Changing a minibinder against a DUF1569 domain-containing protein

The surface covered by the binder was a helical stretch of a DUF1569 domain-containing protein from Micrococcales, together with nearby loops. It offered nonpolar side chains interspersed with positively charged ones, mostly arginines. The binder was a miniprotein of 64 residues with three helices. All structures and binding changes described here were computed, not observed in experiments.

Target sequence: MSSPFTSSTDIPDAPSSLAALVTFVDTLESRVRQQGSGAVLLSPRGTYSFSETAQHAAQSIGYSMTGYPHLAPVSLRVTVGRAVKHLFLRRGAMRHNLSAPVSGAPELDPAMPDLAAVAVLRTAVNALVAFTGDLQPHPTYGRCTKAQVVNLQTQHLREHLPGADAPAAPQPATPAR

Starting binder sequence: QNPDYDFEEAIKLFRDGAGDNDNFEEQYQFYKKYVLKEFKDEDPDFIKEILDELKTIFKEVEAQ

This is the structural model for those sequences.
């Protein structure tokens, strides 16, 4: 059934959201290095390859610091977008169109090797962890605190890559973390 | 520092966008129609949760 990272509103992410995001990327990179990207489940609701998924997530994380190219109208961001944001933060799991690109972003590189794409994602995550500036409005959710950005970006990763950060019973290196 | 920074922006933009329309129920109904159209393929319980959050936002704006 659902993992603690994808379904439960009983497991708040806020106190350990940075740790959860870092652990997600650590676990993801370890699995890809040891077993290849085929060991990571891509959501059946999406159309991106593994490499494209990592690049897409990196774009979204990066834009939270530098500014998204296109935004929904402010009136929608502060009403409908805020409502959806609060719902996802309360539930701990988002639901969105997994095939939608970040509007206005550069095209994803379908030829980028999987580990290079993971490195791009890790670079974006490390930058967000260290970031102390003013975060930029999300195209739908509007302005978010750093804790909210980290939480929502972790949910975004979990929706695209369900179970990628779950403990793997047959993988002895993963449970030792 | 208000962790819900968007709430203060929402009040400003609601007032700017409403012009002379101070009827928050009419404003809620406008955005409710948007939600029902945009999320028409979603589970009805999910749509209801969005609408409940939206109503809470409008109640907070009105109380300001």
């Amino acid at each position: 059934m659902s993992s603690p990272f994808t379904s439960s509103t009983d497991i708040p992410d806020a106190p350990s959201s940075l740790a959860a995001l870092v652990t997600f990327v650590d676990t993801l990179e370890s699995r890809v290095r040891q077993q290849g990207s085929g060991a990571v489940l891509l959501s059946p609701r999406g159309t991106y390859s593994f490499s494209e998924t990592a690049q897409h997530a990196a774009q979204s994380i990066g834009y939270s610091m530098t500014g998204y190219p296109h935004l929904a109208p402010v009136s929608l961001r502060v009403t409908v977008g805020r409502a959806v944001k609060h719902l996802f933060l309360r539930r701990g799991a988002m639901r969105h169109n997994l095939s939608a690109p970040v509007s206005g972003a550069p095209e994803l590189d379908p030829a980028m090797p999987d580990l290079a794409a993971v490195a791009v994602l890790r670079t974006a995550v490390n930058a967000l962890v260290a970031f102390t500036g003013d975060l930029q409005p999300h195209p739908t959710y509007g302005r978010c605190t750093k804790a909210q950005v980290v939480n929502l970006q972790t949910q975004h990763l979990r929706e695209h890559l369900p179970g990628a950060d779950a403990p793997a019973a047959p993988q002895p290196a993963t449970p030792a973390r | 520092q208000n962790p819900d920074y968007d709430f203060e922006e929402a009040i400003k933009l609601f007032r700017d966008g409403a012009g002379d329309n101070d009827n928050f129920e009419e404003q809620y109904q406008f955005y409710k129609k948007y939600v029902l159209k945009e999320f028409k393929d979603e589970d009805p319980d999910f749509i209801k949760e969005i609408l409940d959050e939206l109503k809470t936002i409008f109640k907070e704006v009105e109380a300001q």

At the start, binder helix 1 lay against target V74, V78, R82 and R143, and helix 2 covered L76, T79 and V80. Helix 3 followed the target from T79 to R90. Each variant was made from the best design so far, called the incumbent, and compared with it.

The change F46R replaced a phenylalanine in binder helix 3 that rested against target L87 and F88. It seemed to diminish predicted affinity, and the starting design remained the incumbent. The variant could not be placed reliably on the target. Arginine probably suited this site poorly because it brought a positive charge to a nonpolar patch bordered by target arginines.

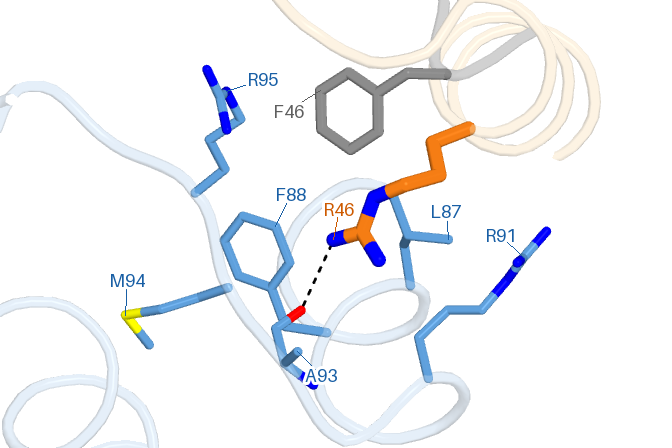
F46R near target L87, F88, R91 and R95, with the old side chain in gray, the new one in orange and target residues in blue. The close-ups each come from a single predicted structure, whose polar contacts are dashed; some don't hold up in repeat predictions, and the text doesn't count them.

Y31H changed a tyrosine in binder helix 2 that covered target L76, T79 and V80. Next to the incumbent, this variant was predicted to bind worse, and it was dropped. Histidine stayed against T79 and V80 and formed a hydrogen bond to T79, but no longer reached L76. The new bond apparently did not repay the loss of a larger, more hydrophobic ring.

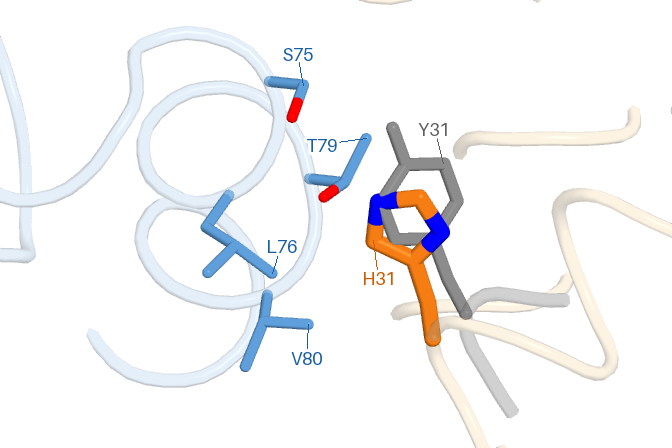
Y31H beside target S75, L76, T79 and V80.

F39Q/I50R altered binder F39, which grazed target V80 and V84 from helix 2, and I50, which met V84 from helix 3. The computed result was a large setback, and the pair was discarded. No dependable bound arrangement emerged. Both changes put polar groups where nonpolar side chains had faced valines, which may have harmed the interface or the binder's own core; their shares could not be separated.

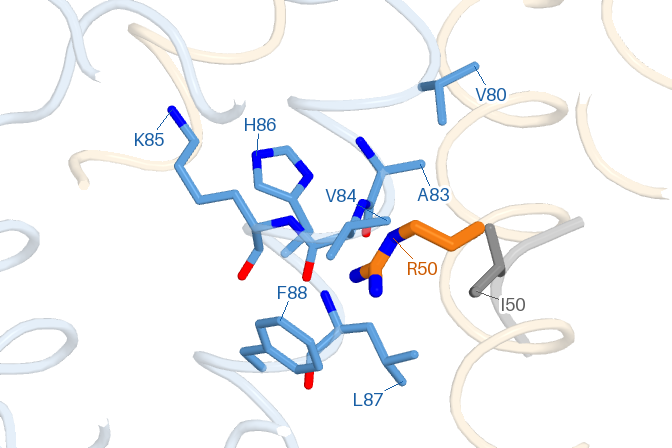
I50R overlaid on the earlier design's pose, with target V80, A83, V84 and L87.

L54H replaced a leucine in binder helix 3 that lay against target T79 and A83. It seemed to diminish predicted affinity sharply and was not kept. The model found no convincing way to seat the variant. A rigid, polar ring was presumably a poor substitute for leucine where the binder approached such small target side chains.

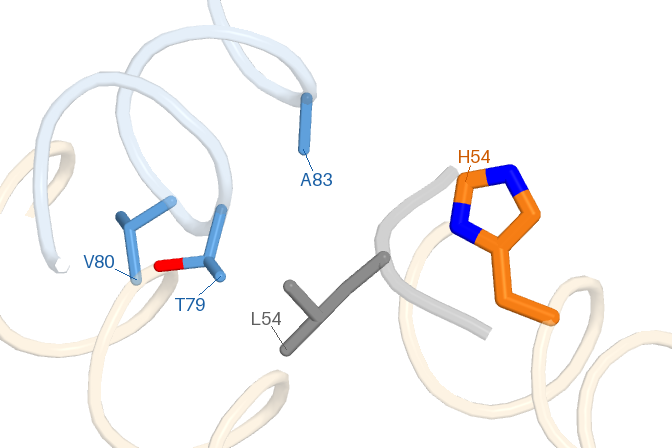
L54H overlaid on the earlier design's pose, with target T79, V80 and A83.

F7L changed a phenylalanine in binder helix 1 that leaned on target R82. This variant was predicted to bind far better than the starting design and became the incumbent. Leucine only brushed R82, while neighboring binder D6 gained contact with target V78. The smaller nonpolar side chain may have let helix 1 settle more favorably, although these contacts hardly explained so large a gain.

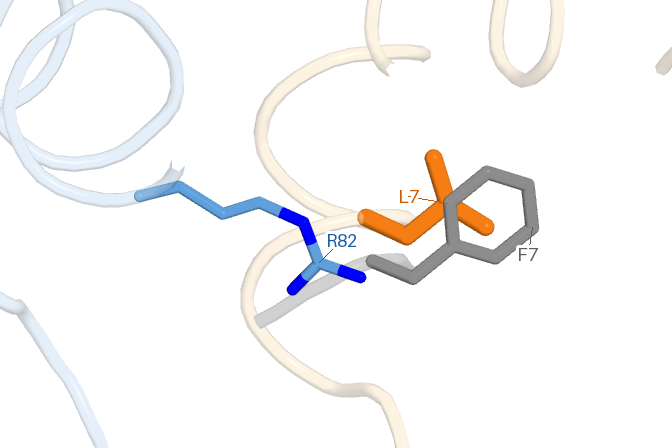
F7L beside target R82.

Y31F removed the hydroxyl from binder Y31, which in the incumbent touched target S75, L76, T79 and V80. In the computed comparison this was a neutral change, and tyrosine was retained. Phenylalanine covered the same residues. Taken with the histidine variant, this suggested that the hydrophobic six-membered ring mattered and the hydroxyl contributed little.

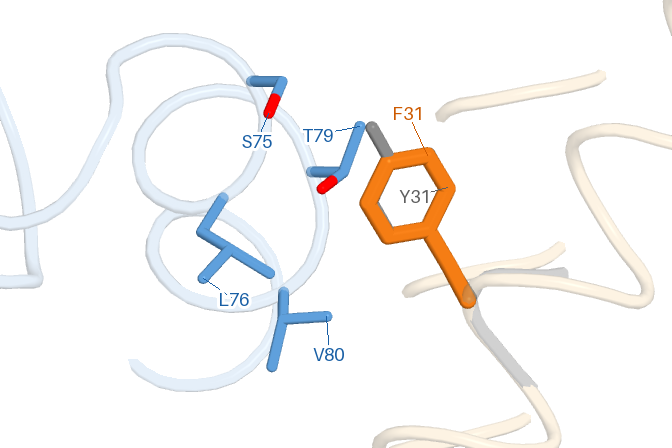
Y31F beside target S75, L76, T79 and V80.

D4S/E49D changed binder D4, a loop residue that formed a salt bridge with target R82, and E49 in helix 3, which touched L87 and paired with R91. The combination seemed to weaken predicted binding and was rejected. D49 preserved the contacts of the glutamate, but S4 made no lasting contact, and binder D6 lost target V78. Losing the charge pair with R82 was a plausible cause, though neither change was tested alone.

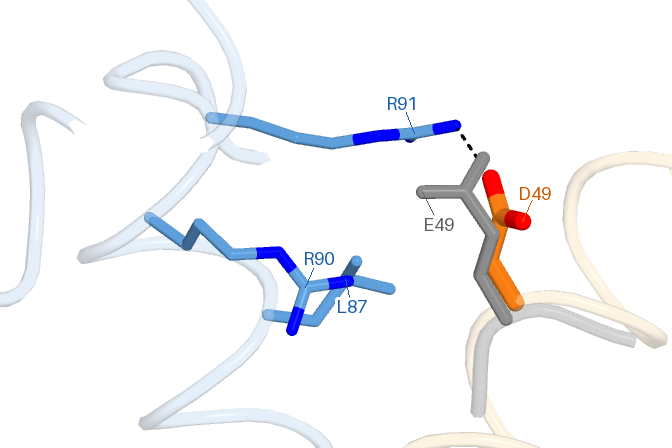
E49D beside target L87, R90 and R91.

L54F put an aromatic ring in place of the binder leucine that faced target T79 and A83. The variant was expected to bind far worse than the incumbent, so leucine stayed. Its position on the target was uncertain. Since the nonpolar phenylalanine fared badly, as histidine had, polarity alone could not account for both results; the site probably had little room for a ring.

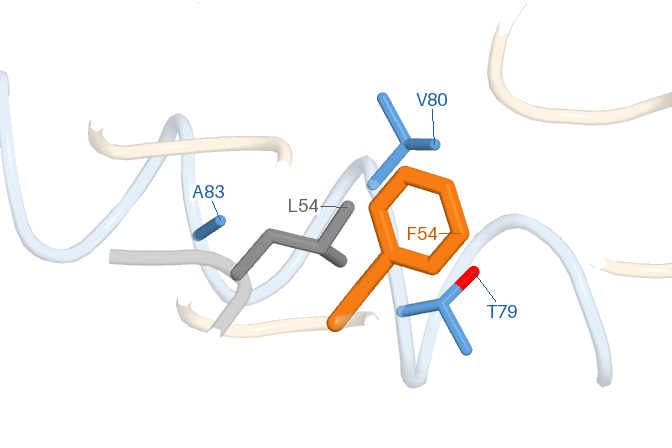
L54F near target T79, V80 and A83.

N2G removed the side chain from a loop residue near the binder's amino terminus that had no lasting contact with the target. The prediction was an improvement, and the new incumbent carried N2G/F7L. Glycine made no lasting contact either, so the contacts did not explain the gain. Its backbone freedom may have eased the placement of the residues that followed.

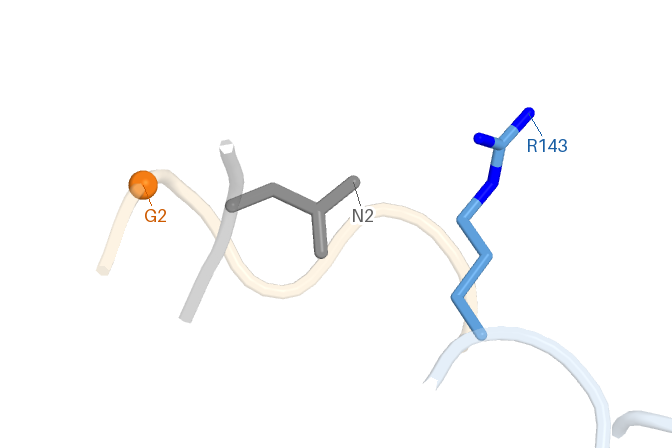
N2G with target R143.

D6Q/E42D changed two binder acids. D6 in helix 1 touched target V78 and held R143 through side-chain contact, a salt bridge and a backbone hydrogen bond, while E42 in a loop paired with R95. The changes seemed to diminish predicted affinity and were not carried forward. Q6 lay against V78 and R82 and formed hydrogen bonds to K85 and the backbones of R77 and Y141, but the shorter D42 lost hold of R95. The new hydrogen bonds apparently did not offset the lost salt bridges, although the cost could not be assigned to either change.

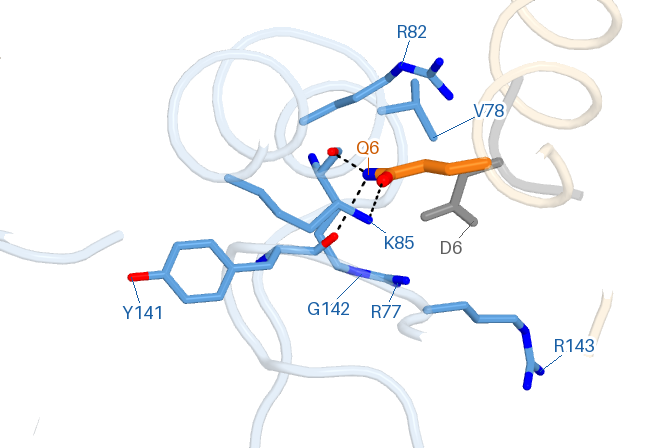
D6Q among target R77, V78, R82, K85, Y141 and R143.

L7E put an acid in place of the binder leucine that brushed target R82. Relative to the incumbent, it was predicted to bind far worse and was discarded. The binder shifted, and E7 found no steady partner. Binder D4 lost its salt bridge with R82, Y5 left R143, and D6 left V78. A charge here appeared to disturb the seating of the whole amino-terminal segment.

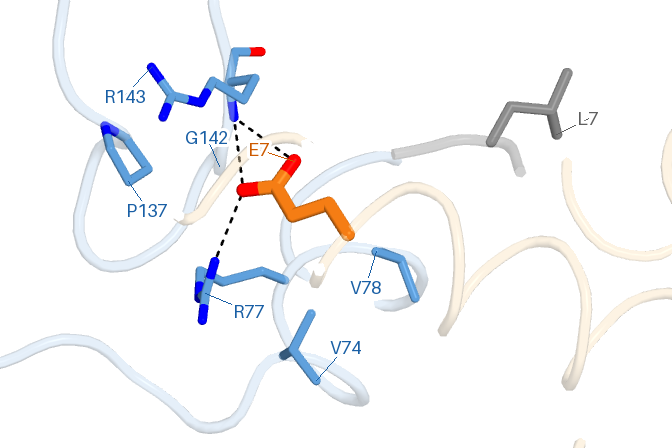
L7E with the old binder overlaid on the new pose, near target V74, R77, V78 and R143.

I57T/V61I altered two residues of binder helix 3: I57 rested on target R82 and A83, whereas V61 had no lasting target contact. The computed outcome was an improvement, and both changes joined the incumbent. T57 formed a hydrogen bond to R82, and I61 remained out of contact. Binder Y5 gained target C144 and T145, D6 exchanged its close packing against R143 for R82, and L54 lost A83. A small hydroxyl-bearing side chain plausibly suited the charged end of R82, but the gain belonged to the pair.

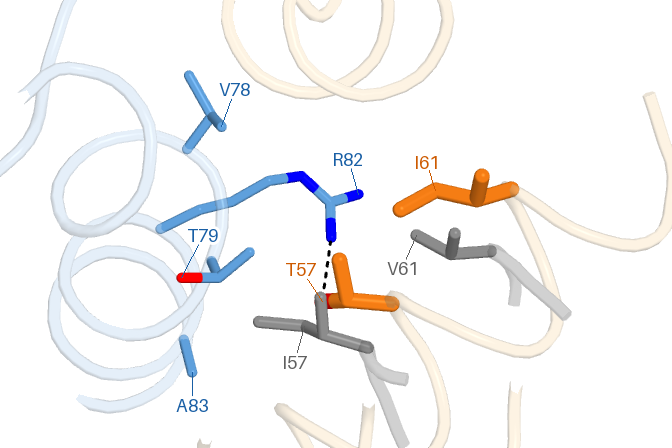
I57T/V61I near target V78, T79, R82 and A83.

Q1S/L7E changed binder Q1, which grazed target T145, and L7, which still lightly touched R82. It seemed to lower predicted affinity, and the incumbent stood. The binder shifted, with S1 making no steady contact. This time E7 formed salt bridges with R77 and R82, hydrogen-bonded to the R143 backbone, and touched V74, V78, G142 and R143. Binder I11, F46 and L54 gained target V78, R95 and A83, respectively, but D4 lost R82 and Y5 lost C144 and T145. The effect of Q1S was not isolated, yet both variants containing E7 suggested that attractive local contacts mattered less than preserving the surrounding arrangement.

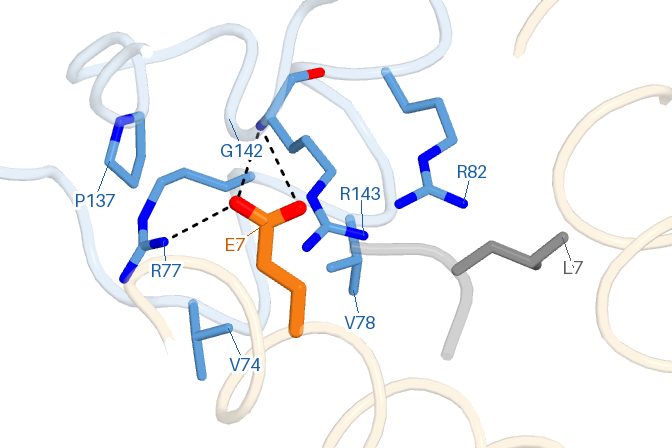
L7E with the old binder overlaid on the new pose, among target V74, R77, V78, R82 and R143.

K37E reversed the charge of a residue in binder helix 2 that had no steady target contact. The variant was predicted to bind about as well as the incumbent and was not adopted. E37 also stayed clear of the target, while binder Y5 lost T145. An added negative charge apparently offered little when it had no partner within reach.

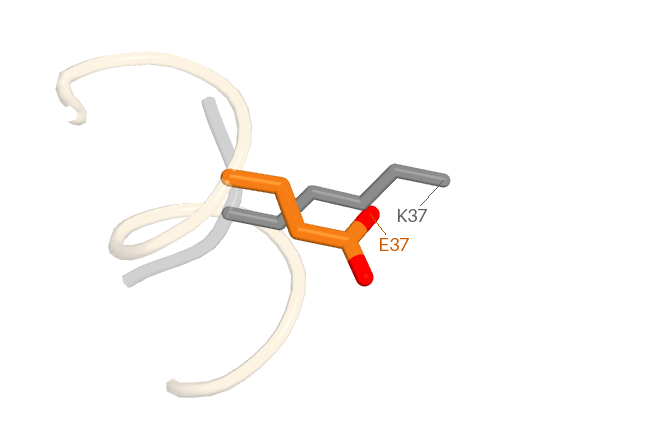
K37E, with no target residue close enough to be drawn.

Y5E/L13D introduced acids into binder helix 1, where Y5 lay along target R143, C144 and T145 and L13 touched S75. The prediction was a large setback, and neither change was kept. E5 made no lasting contact, and D13 sat against the nonpolar V74. Binder F14, E53 and L54 gained target V78, L87 and A83, respectively, but D4 lost R82 and D6 lost V78 and R82. Together, the acids probably removed useful packing surface and unsettled helix 1.

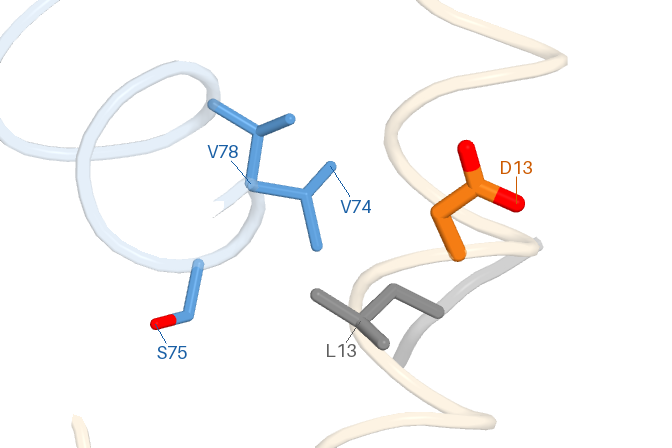
L13D beside target V74, S75 and V78.

P3Y/T56K changed binder P3, a loop residue that skimmed target T145, and T56 in helix 3, which had no steady target contact. The pair seemed to leave predicted affinity intact, and the incumbent was retained. Y3 only grazed T145 and Q148, K56 found no partner, and binder I50 lost A83 and L87. The larger side chains seemed too peripheral to add useful interface.

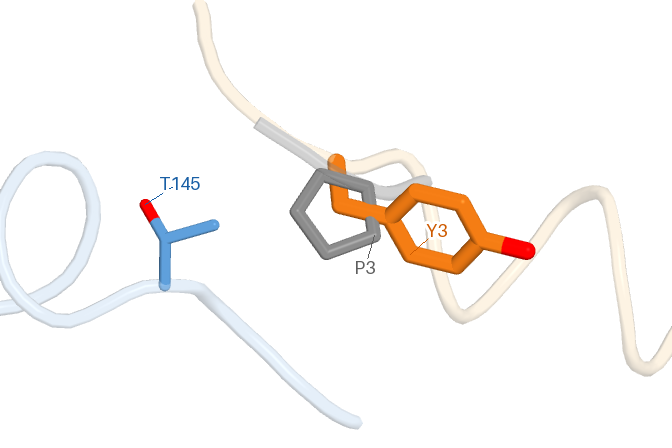
P3Y beside target T145.

P3Y/Q64L combined the same change at binder P3, beside target T145, with a change at the terminal Q64, which made no lasting contact. Next to the incumbent, this variant was expected to bind worse, and it was set aside. Y3 again only skimmed T145, and L64 stayed off the target, so the contacts did not explain the decline. An exposed leucine may have been unfavorable, but neither change was tested alone.

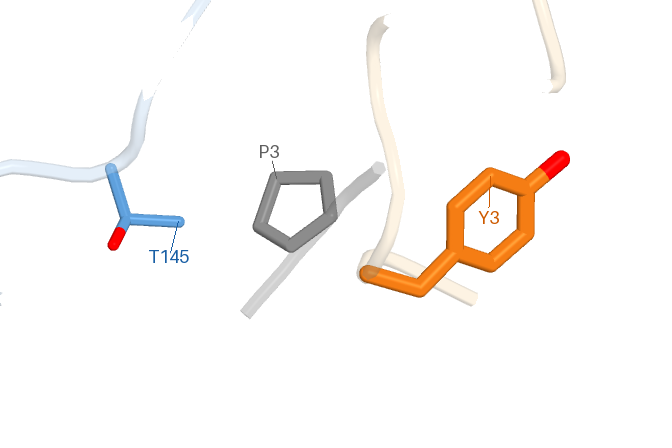
P3Y near target T145.

The best design overall carried N2G/F7L/I57T/V61I. It was predicted to bind far better than the starting design, and its interface was modelled with confidence.

Final binder sequence: QGPDYDLEEAIKLFRDGAGDNDNFEEQYQFYKKYVLKEFKDEDPDFIKEILDELKTTFKEIEAQ

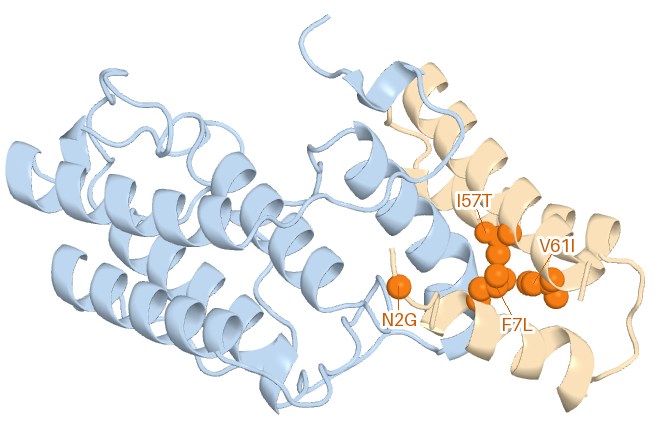
The whole final complex, with the target in pale blue, the binder in pale orange and side chains that differ from the start as orange spheres.

The predictions favored a binder that covered the target's nonpolar helical face with closely fitting hydrophobic side chains. Binder position 31 needed a ring such as tyrosine or phenylalanine over target L76, T79 and V80, alongside Y34, V35 and F39. In helix 3, the preferred residues were F46 against L87 and F88, I50 against V84, and leucine at position 54 against T79. In helix 1, leucine was the best residue tried at position 7, while Y5 covered the target loop from R143 to T145.

Around this core, the predictions favored acids placed within reach of target charges. The final design paired binder D4 and E60 with R82, D6 with K85, E42 with R95, E49 with R90 and R91, and E53 with R90. Threonine at position 57, introduced together with I61, added a hydrogen bond to R82, and glycine at position 2 helped for reasons the contacts left unclear. The changes to avoid, by the same predictions, were rings at position 54, histidine at 31, arginine at 46, glutamate at 7, and combinations that gave up salt bridges or put polar groups in place of hydrophobic contacts.